Designing a nanobody against a formaldehyde-activating protein

The surface covered by the binder is a patch of strands and loops on the glutathione-dependent formaldehyde-activating protein from Alphaproteobacteria. Several glutamates lie there alongside an arginine, a few small polar residues and some nonpolar side chains. Nothing here has been assayed: the structures and all effects on binding are a model's predictions.

Target sequence: MVRKGGCQCGQIRFEIVGELGQASICHCRMCQKAYGNFFAPLVSIKAGTLKWTKAEPSRFESSNFVRRGFCEKCGTPLTYESPESTSISISAFDHPENIEPIIQYGVEARLSYLGNLKDWPEHRTSDFFEEAPYLKNMASFQHPDED

Starting nanobody (VHH): QVQLVESGGGPVEAGGSLRLSCAASGRTSDPVVDAWFRQAPGKEREFLSVLNGDGEIWSIADSVKGRFTMSRDPAKITVYLQMNGLKPEDTAVYYCAAKTKGGRFGHKNSEGYLDWGQGTQVTVSS

Backbone model:
């Protein structure tokens, strides 16, 4: 099975051939900051299964152990890397709905209000077309969820 | 434990080349992470290069970048260090190391490696 993904602008693309490792959520502060988010959704990549089919990510040293890959053009966070392993952001896959996390890490930094997510008021984008009509004409510059 | 034996050292003239080998046996885990270090007389062990589990160079020291290239055979039984453009300051005992598990130490820190060879002497004459 071949799974594909990349950054928002499409400069960076990858393929995974074979089985994925474990999918997880990491709540640690470094993951929160690196992903600009409440947590990082990651899936472990088995050795020898990853191929960068376009540009490779740019990387920064996040700690004495970890590098984090990202697209320098569009900012998409992509990887969590050490000499022992690589994980890829689940949201960078073309079909993230097929990669379900099964474990959480860094729960000491988990934002407690996440437990309330299902109770918050919900809206579709179309609910605001009267107040913000420009939303009807917004065009995405996102790379498609395919090659 | 991984058993490591370095070879290929010896005297060489400045500007010359050497290829060091490190025979590894007894590997029990994946991923395999291997590194080269060196120690000059009177100095601390110096990080040179480390390969990740896929055999790609993860990091290489600035002092040898562009001159030294690390690799590993596909069967993961021999680790190599190709050394070109050798200088007298490269004179040292060269050690291969194997990281048998992850840890809080960085990959450039000798304390993060449990298994070491006995070393091979490289002497670069001017």
């Amino acid at each position: 099975m071949v799974r594909k993904g990349g950054c928002q602008c499409g400069q960076i693309r990858f393929e995974i051939v074979g089985e994925l490792g474990q999918a997880s959520i990491c709540h640690c502060r470094m993951c929160q900051k690196a992903y600009g988010n409440f947590f990082a959704p990651l899936v472990s990549i088995k050795a020898g299964t990853l191929k960068w089919t376009k540009a490779e990510p740019s990387r920064f040293e996040s700690s004495n152990f970890v590098r984090r890959g990202f697209c320098e053009k569009c900012g998409t966070p992509l990887t969590y890397e050490s000499p022992e392993s690589t994980s890829i952001s689940i949201s960078a896959f073309d079909h993230p709905e097929n990669i379900e996390p099964i474990i959480q890490y860094g729960v000491e930094a988990r934002l407690s209000y996440l437990g309330n997510l299902k109770d918050w008021p919900e809206h579709r984008t179309s609910d605001f077309f009267e107040e913000a009509p420009y939303l009807k004409n917004m065009a995405s510059f996102q790379h498609p969820d395919e090659d | 434990q991984v058993q490591l034996v370095e070879s290929g050292g010896g005297p060489v003239e400045a500007g010359g080349s050497l290829r060091l080998s490190c025979a590894a046996s007894g590997r029990t885990s994946d991923p395999v992470v291997d590194a080269w270090f060196r120690q000059a007389p009177g100095k601390e062990r110096e990080f040179l290069s480390v390969l990740n589990g896929d055999g790609e160079i993860w990091s290489i020291a600035d002092s040898v970048k562009g001159r030294f290239t690390m690799s590993r055979d596909p069967a993961k039984i021999t680790v190599y260090l190709q050394m070109n453009g050798l200088k007298p300051e490269d004179t040292a005992v060269y050690y291969c190391a194997a990281k048998t598990k992850g840890g809080r130490f960085g990959h450039k820190n000798s304390e993060g490696y449990l298994d070491w060879g006995q070393g091979t002497q490289v002497t670069v004459s001017s």

Residues are numbered sequentially along each chain, not by an antibody scheme. On the target, Glu61, Ser63, Val66, Arg67, Glu81 and Ser82 sit in strands, while Glu56, Asn64, Phe65, Pro83 and Glu84 sit in loops. The swaps fall in the binder's hypervariable loops, CDR1, CDR2 and CDR3. Each round is built on the current lead, the best design so far, and compared with it. The first lead is the starting nanobody, which cannot be placed reliably on the target.

Problem. Round 1 swaps the binder's Gly106 to Pro, in CDR3. What happens when the most flexible residue gives way to the most constrained?

Solution. The swap is computed to be unfavorable. Neither design has a dependable pose, so contacts cannot explain the difference. Proline may forbid a backbone shape that glycine allows. The starting design remains the current lead.

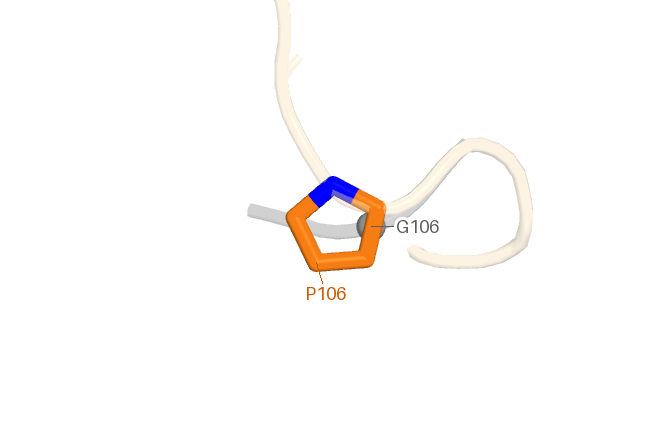
Gly106 to Pro, with the old binder laid onto the new pose and no target residue near enough to draw; in the close-ups, old side chains are gray, new ones orange and target residues blue. Each close-up shows one of several predicted models, with close polar atoms joined by dashes; the text counts only contacts that most of the models share.

Problem. Round 2 takes the binder's Trp58 to Phe, in CDR2. How does a smaller aromatic ring fare?

Solution. Predicted affinity increases, and the binder now settles into a credible pose. Phe58 makes a backbone hydrogen bond to the target's Arg67 and rests against Arg67, Glu81, Ser82 and Pro83. A flat ring suits proline and the carbon stretches of long charged side chains. Perhaps tryptophan is too bulky here, though there is no trustworthy earlier pose to compare. Phe58 is carried forward.

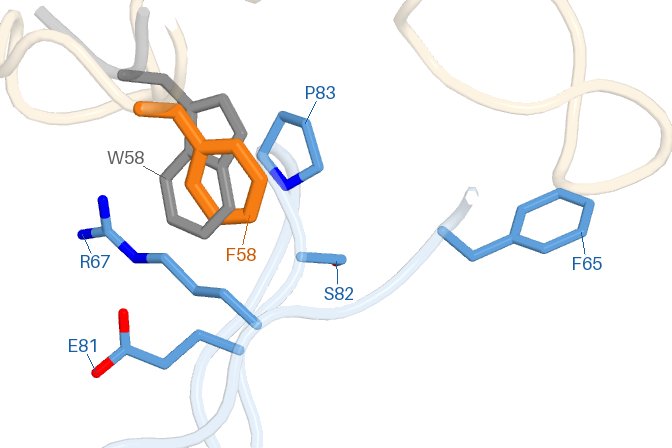
Trp58 to Phe, with the target's Phe65, Arg67, Glu81, Ser82 and Pro83.

Problem. Round 3 makes two swaps in the binder, Pro31 to Arg in CDR1 and Glu56 to Asp in CDR2. What do an added positive charge and a shorter acid do together?

Solution. Predicted affinity is essentially unchanged. Pro31 lies against the target's Glu84, whereas Arg31 meets the target's Ala47 instead. The binder's Glu56 sits near a like charge, the target's own Glu56, and the shorter Asp56 has no lasting contact. Relief of that repulsion might offset a loss at position 31, or both swaps might matter little. Neither is kept.

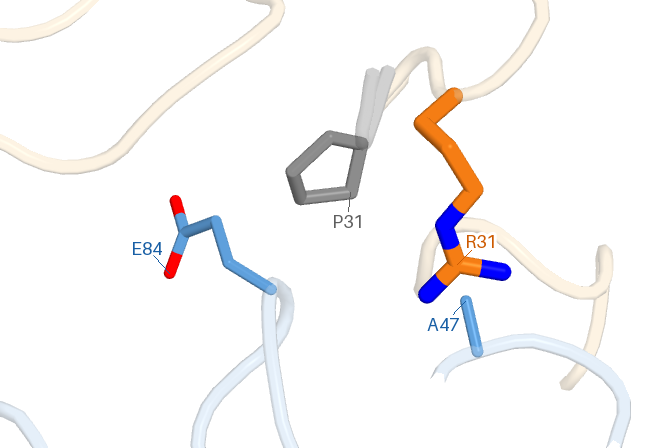
Pro31 to Arg, with the target's Ala47 and Glu84.

Problem. Round 4 swaps the binder's Pro31 to Glu, alone. How is a negative charge received at this CDR1 position?

Solution. Predicted affinity decreases sharply, and the pose becomes uncertain. Pro31 leans on the target's Glu84, so a glutamate here could bring two acids together. Since arginine is tolerated in round 3, albeit with a second swap, the charge seems a likelier cause than the loss of proline. The current lead stands.

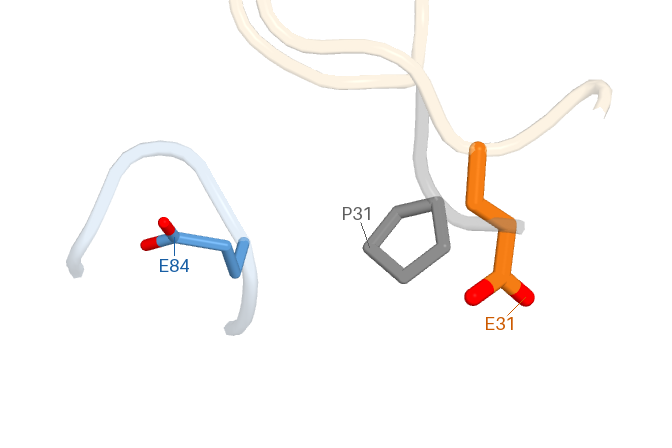
Pro31 to Glu, with the target's Glu84.

Problem. Round 5 pairs Lys99 to Arg with Gly112 to Ala, both in the binder's CDR3. Do two conservative swaps make a difference?

Solution. The pair is computed to be favorable. Lys99 forms a salt bridge with the target's Glu84, and Arg99 keeps it. Position 112 has no regular contact before or after, and the binder's Pro31 stops resting on Glu84. Arginine's guanidinium group may grip the carboxylate better, or alanine may steady the loop; the credit cannot be divided. Both swaps enter the current lead.

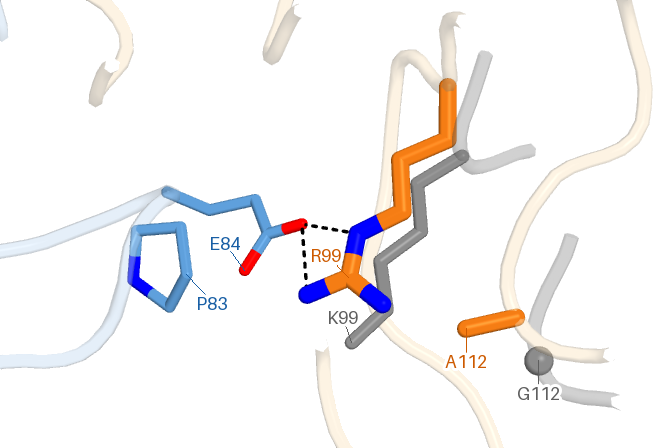
Lys99 to Arg and Gly112 to Ala, with the target's Pro83 and Glu84.

Problem. Round 6 changes the binder's His107 to Trp, in CDR3. What comes of enlarging this ring?

Solution. Predicted affinity increases. His107 lies against the target's Phe65 and Pro83. Trp107 retains those partners and also reaches Glu61, Asn64 and Val66. The broad indole plausibly buries more of the nonpolar surface offered by Phe65, Val66 and Pro83. Trp107 joins the current lead.

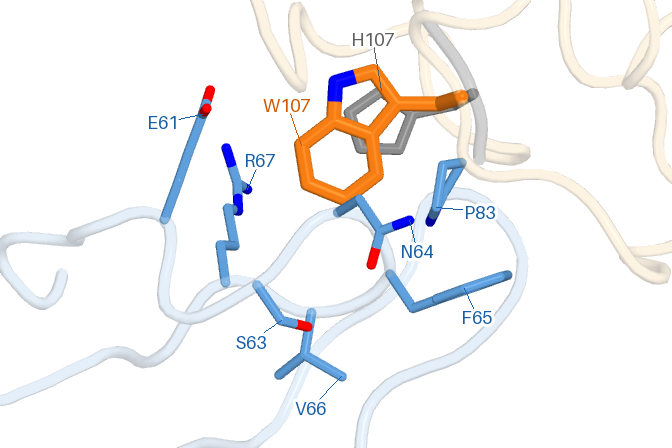
His107 to Trp, with the target's Glu61, Ser63, Asn64, Phe65, Val66, Arg67 and Pro83.

Problem. Round 7 swaps the binder's Phe105 to Ile, also in CDR3. Can a branched hydrophobic side chain stand in for an aromatic one?

Solution. This swap is computed to be unfavorable. Both residues only graze the target's Phe65, so the contacts leave the decrease unexplained. Isoleucine, which branches next to the backbone, may suit the loop's shape less well. Phe105 stays.

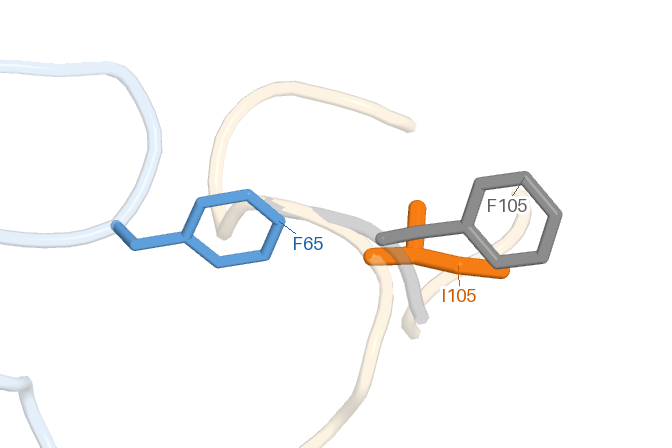
Phe105 to Ile, with the target's Phe65.

Problem. Round 8 takes the binder's Trp107 to Val. What follows if this CDR3 side chain stays hydrophobic but becomes small?

Solution. A large decrease in predicted affinity follows, and the binder can no longer be placed with confidence. Trp107 spans the target's Glu61, Asn64, Phe65, Val66 and Pro83, and valine is probably too short to cover that stretch. Hydrophobic character alone appears insufficient. The current lead keeps Trp107.

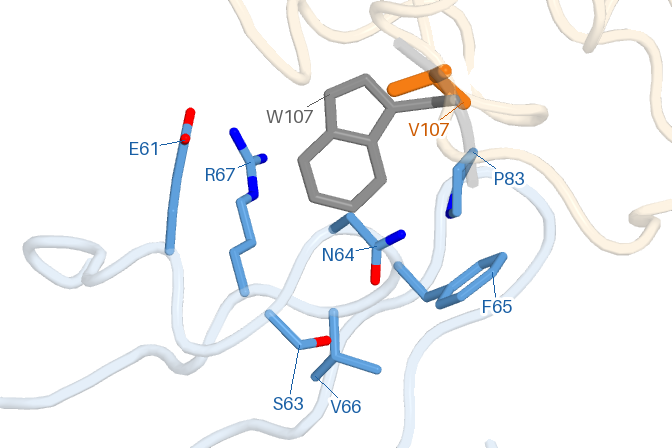
Trp107 to Val, with the target's Glu61, Ser63, Asn64, Phe65, Val66, Arg67 and Pro83.

Problem. Round 9 combines Gly106 to Val and Trp107 to Met in the binder's CDR3. How does a branched residue beside a long, flexible one perform?

Solution. The combination is computed to be strongly unfavorable, with no reliable pose. In the current lead, Gly106 brushes the target's Asn64 and Phe65 while Trp107 covers the adjoining surface. Methionine lacks a flat ring, and valine restricts the backbone next door. Either or both could be responsible, and both are dropped.

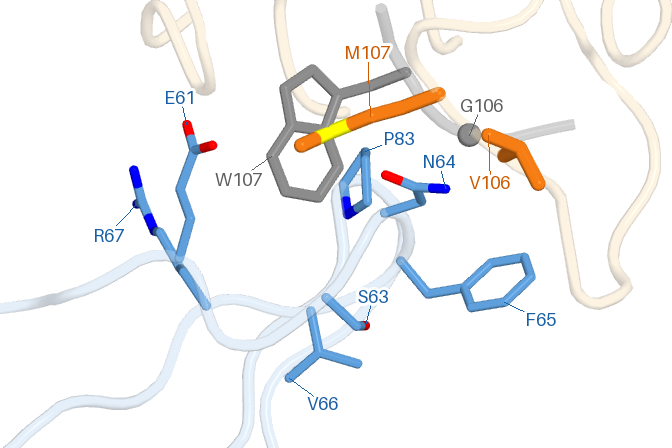
Gly106 to Val and Trp107 to Met, with the target's Glu61, Ser63, Asn64, Phe65, Val66, Arg67 and Pro83.

Problem. Round 10 swaps the binder's Gly106 to Arg. What does a long, positive side chain bring to this part of CDR3?

Solution. Predicted affinity decreases steeply. Arg106 presses against the target's Asn64 and Phe65, which glycine only skims, but the interface rearranges elsewhere. The binder gains packing from Val32 and a backbone hydrogen bond from Gly103, both to the target's Glu84, and its Glu56 forms a salt bridge with the target's Arg67. It loses Val33's packing against Glu84, Gly53's backbone-to-backbone hydrogen bond with Pro83 and Arg99's salt bridge with Glu84.

The new contacts apparently fail to repay the old. Every variant that replaces Gly106 fares worse, suggesting that the loop needs glycine's small size or backbone freedom. Gly106 stays.

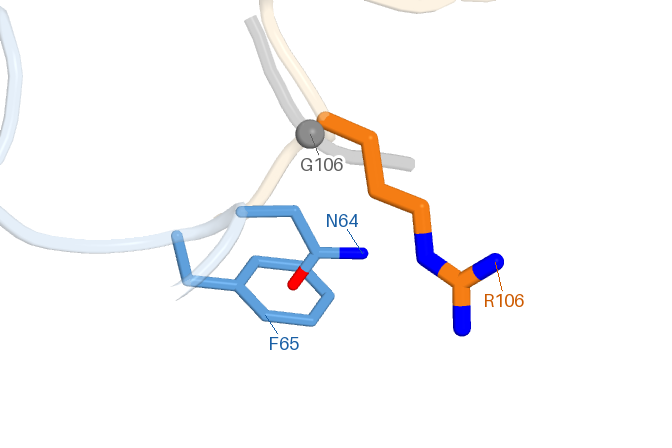
Gly106 to Arg, with the target's Asn64 and Phe65.

Problem. Round 11 introduces two tyrosines into the binder's CDR3, Arg99 to Tyr and Trp107 to Tyr. How do rings bearing hydroxyl groups serve at these positions?

Solution. Together they are computed to be unfavorable. Tyr99 makes only glancing contact with the target's Glu84, so the salt bridge is gone, although the binder's Pro31 returns to that residue. Tyr107 hydrogen-bonds to the target's Glu61, bonds backbone to backbone with Asn64, and lies against Asn64, Phe65 and Pro83, but misses Val66. The lost charge pair and the smaller ring could each contribute. Still, the pose survives, hinting that an aromatic residue at 107 helps hold it. The current lead is unchanged.

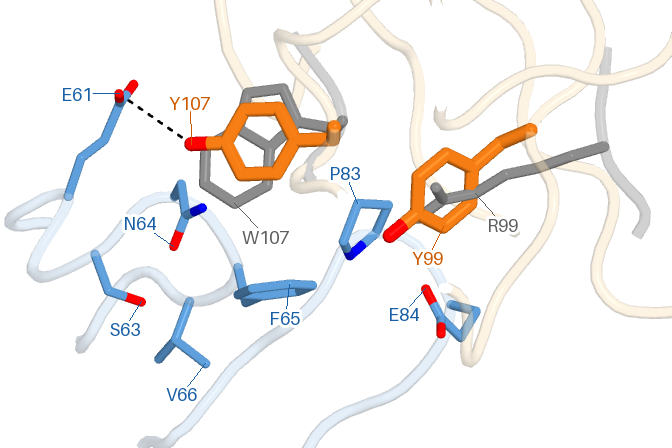
Arg99 to Tyr and Trp107 to Tyr, with the target's Glu61, Ser63, Asn64, Phe65, Val66, Pro83 and Glu84.

Problem. Round 12 swaps the binder's Val33 to Ile, in CDR1. What is one more carbon worth?

Solution. Predicted affinity stays about level. Both side chains nestle against the target's Pro83 and Glu84. The site seems to have room for the extra carbon without rewarding it. Val33 is retained.

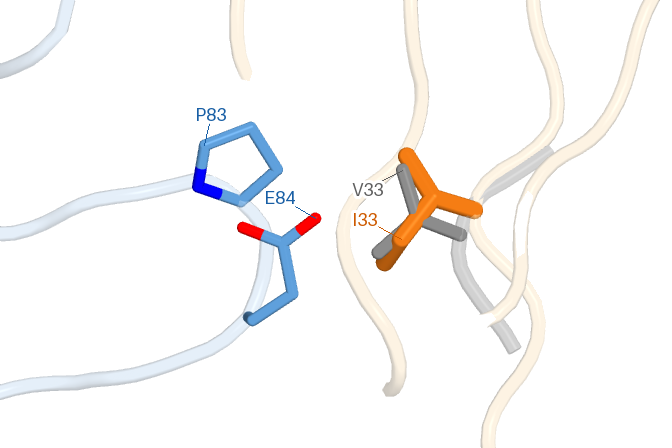
Val33 to Ile, with the target's Pro83 and Glu84.

Problem. Round 13 makes Arg99 to Ser and Gly102 to Arg in the binder. What happens when an arginine moves along CDR3?

Solution. The move is computed to be highly unfavorable. Ser99 gives up the salt bridge with the target's Glu84, and Arg102 finds no stable partner, where Gly102 lightly touches Glu84. The binder's Thr100 gains a hydrogen bond to Glu84 and Trp107 gains a backbone-to-backbone bond with the target's Asn64, seemingly too little to compensate. Net charge is unchanged, so its placement probably matters, though losing Gly102 may also hurt. Neither swap is kept.

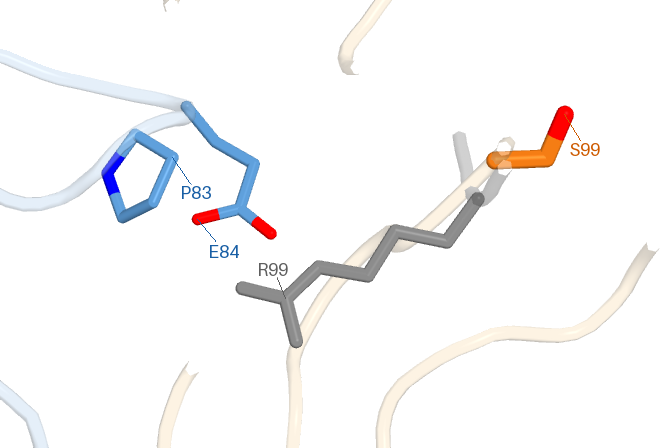
Arg99 to Ser, with the target's Pro83 and Glu84.

Problem. Round 14 brings Ile57 to Tyr and Ser59 to Trp into the binder's CDR2. What is the effect of aromatic rings on both sides of Phe58?

Solution. Predicted affinity decreases greatly, and no convincing pose remains. In the current lead, Ile57 just reaches the target's Arg67, and Ser59 hydrogen-bonds to its Glu61. Tryptophan removes that hydroxyl, and the added bulk may crowd the interface, but the two swaps cannot be judged separately. Both are set aside.

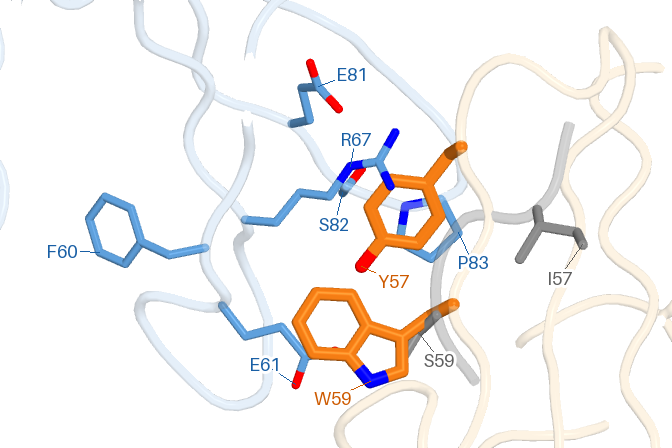
Ile57 to Tyr and Ser59 to Trp, laid onto the earlier design's pose, with the target's Phe60, Glu61, Arg67, Glu81, Ser82 and Pro83.

Problem. Round 15 swaps the binder's Trp107 to Arg. How does a large cation compare with a large ring on this acid-rich target?

Solution. The swap is computed to be very unfavorable and leaves the pose in doubt. Although the target's Glu61 is among Trp107's partners, so are the nonpolar Phe65, Val66 and Pro83, which arginine presumably covers poorly. This agrees with the other variants at 107, where only aromatic residues accompany a dependable pose once Phe58 is present. Trp107 stays.

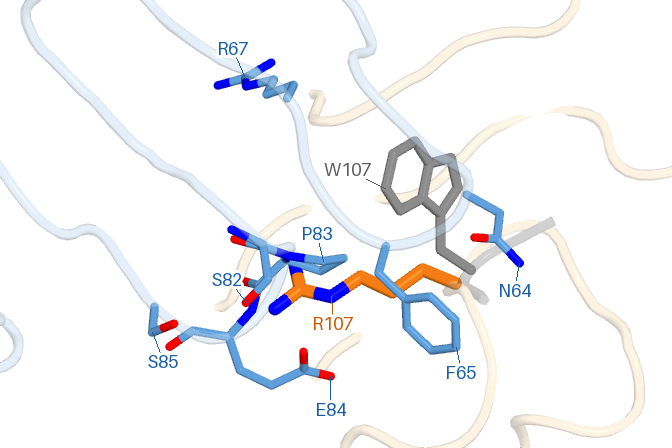
Trp107 to Arg, laid onto the earlier design's pose, with the target's Asn64, Phe65, Arg67, Ser82, Pro83, Glu84 and Ser85.

The best design overall is the lead from round 6, carrying Trp58 to Phe, Lys99 to Arg, His107 to Trp and Gly112 to Ala. Its predicted affinity is far higher than that of the start, and its interface is modelled with confidence.

Final nanobody: QVQLVESGGGPVEAGGSLRLSCAASGRTSDPVVDAWFRQAPGKEREFLSVLNGDGEIFSIADSVKGRFTMSRDPAKITVYLQMNGLKPEDTAVYYCAARTKGGRFGWKNSEAYLDWGQGTQVTVSS

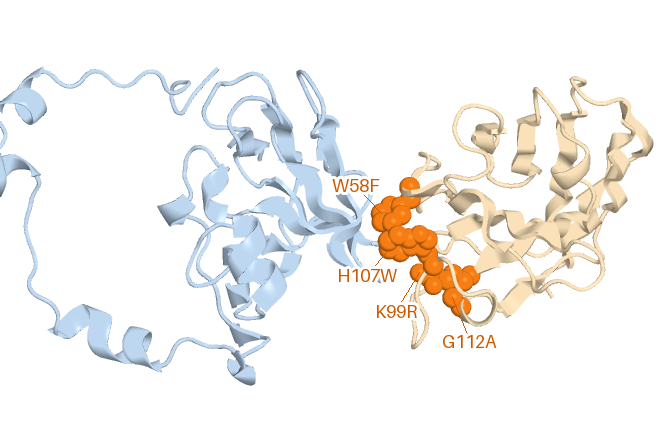
The final complex, with the target pale blue, the binder pale orange and the side chains that differ from the start as orange spheres.

What does this target want from a binder? The predictions favor two aromatic anchors around the target's Pro83: phenylalanine at binder position 58, lying along Arg67, Glu81 and Ser82, and tryptophan at 107, spreading over Glu61, Asn64, Phe65 and Val66. They favor a positive side chain at 99 to pair with the target's Glu84, valine or isoleucine at 33, phenylalanine over isoleucine at 105, and glycine at 106.

The modelled interface also relies on the binder's Ser59 hydrogen bond and Lys108 salt bridge to the target's Glu61, and on Asn52 packing and a Gly53 backbone bond at the target's Pro83, though none of these is tested alone. The like charges of the two Glu56 residues remain close together.

The predictions argue against an acid at binder position 31, a non-aromatic residue at 107, bulky rings at both 57 and 59, and swaps that sacrifice the salt bridge to the target's Glu84, even when new contacts appear elsewhere.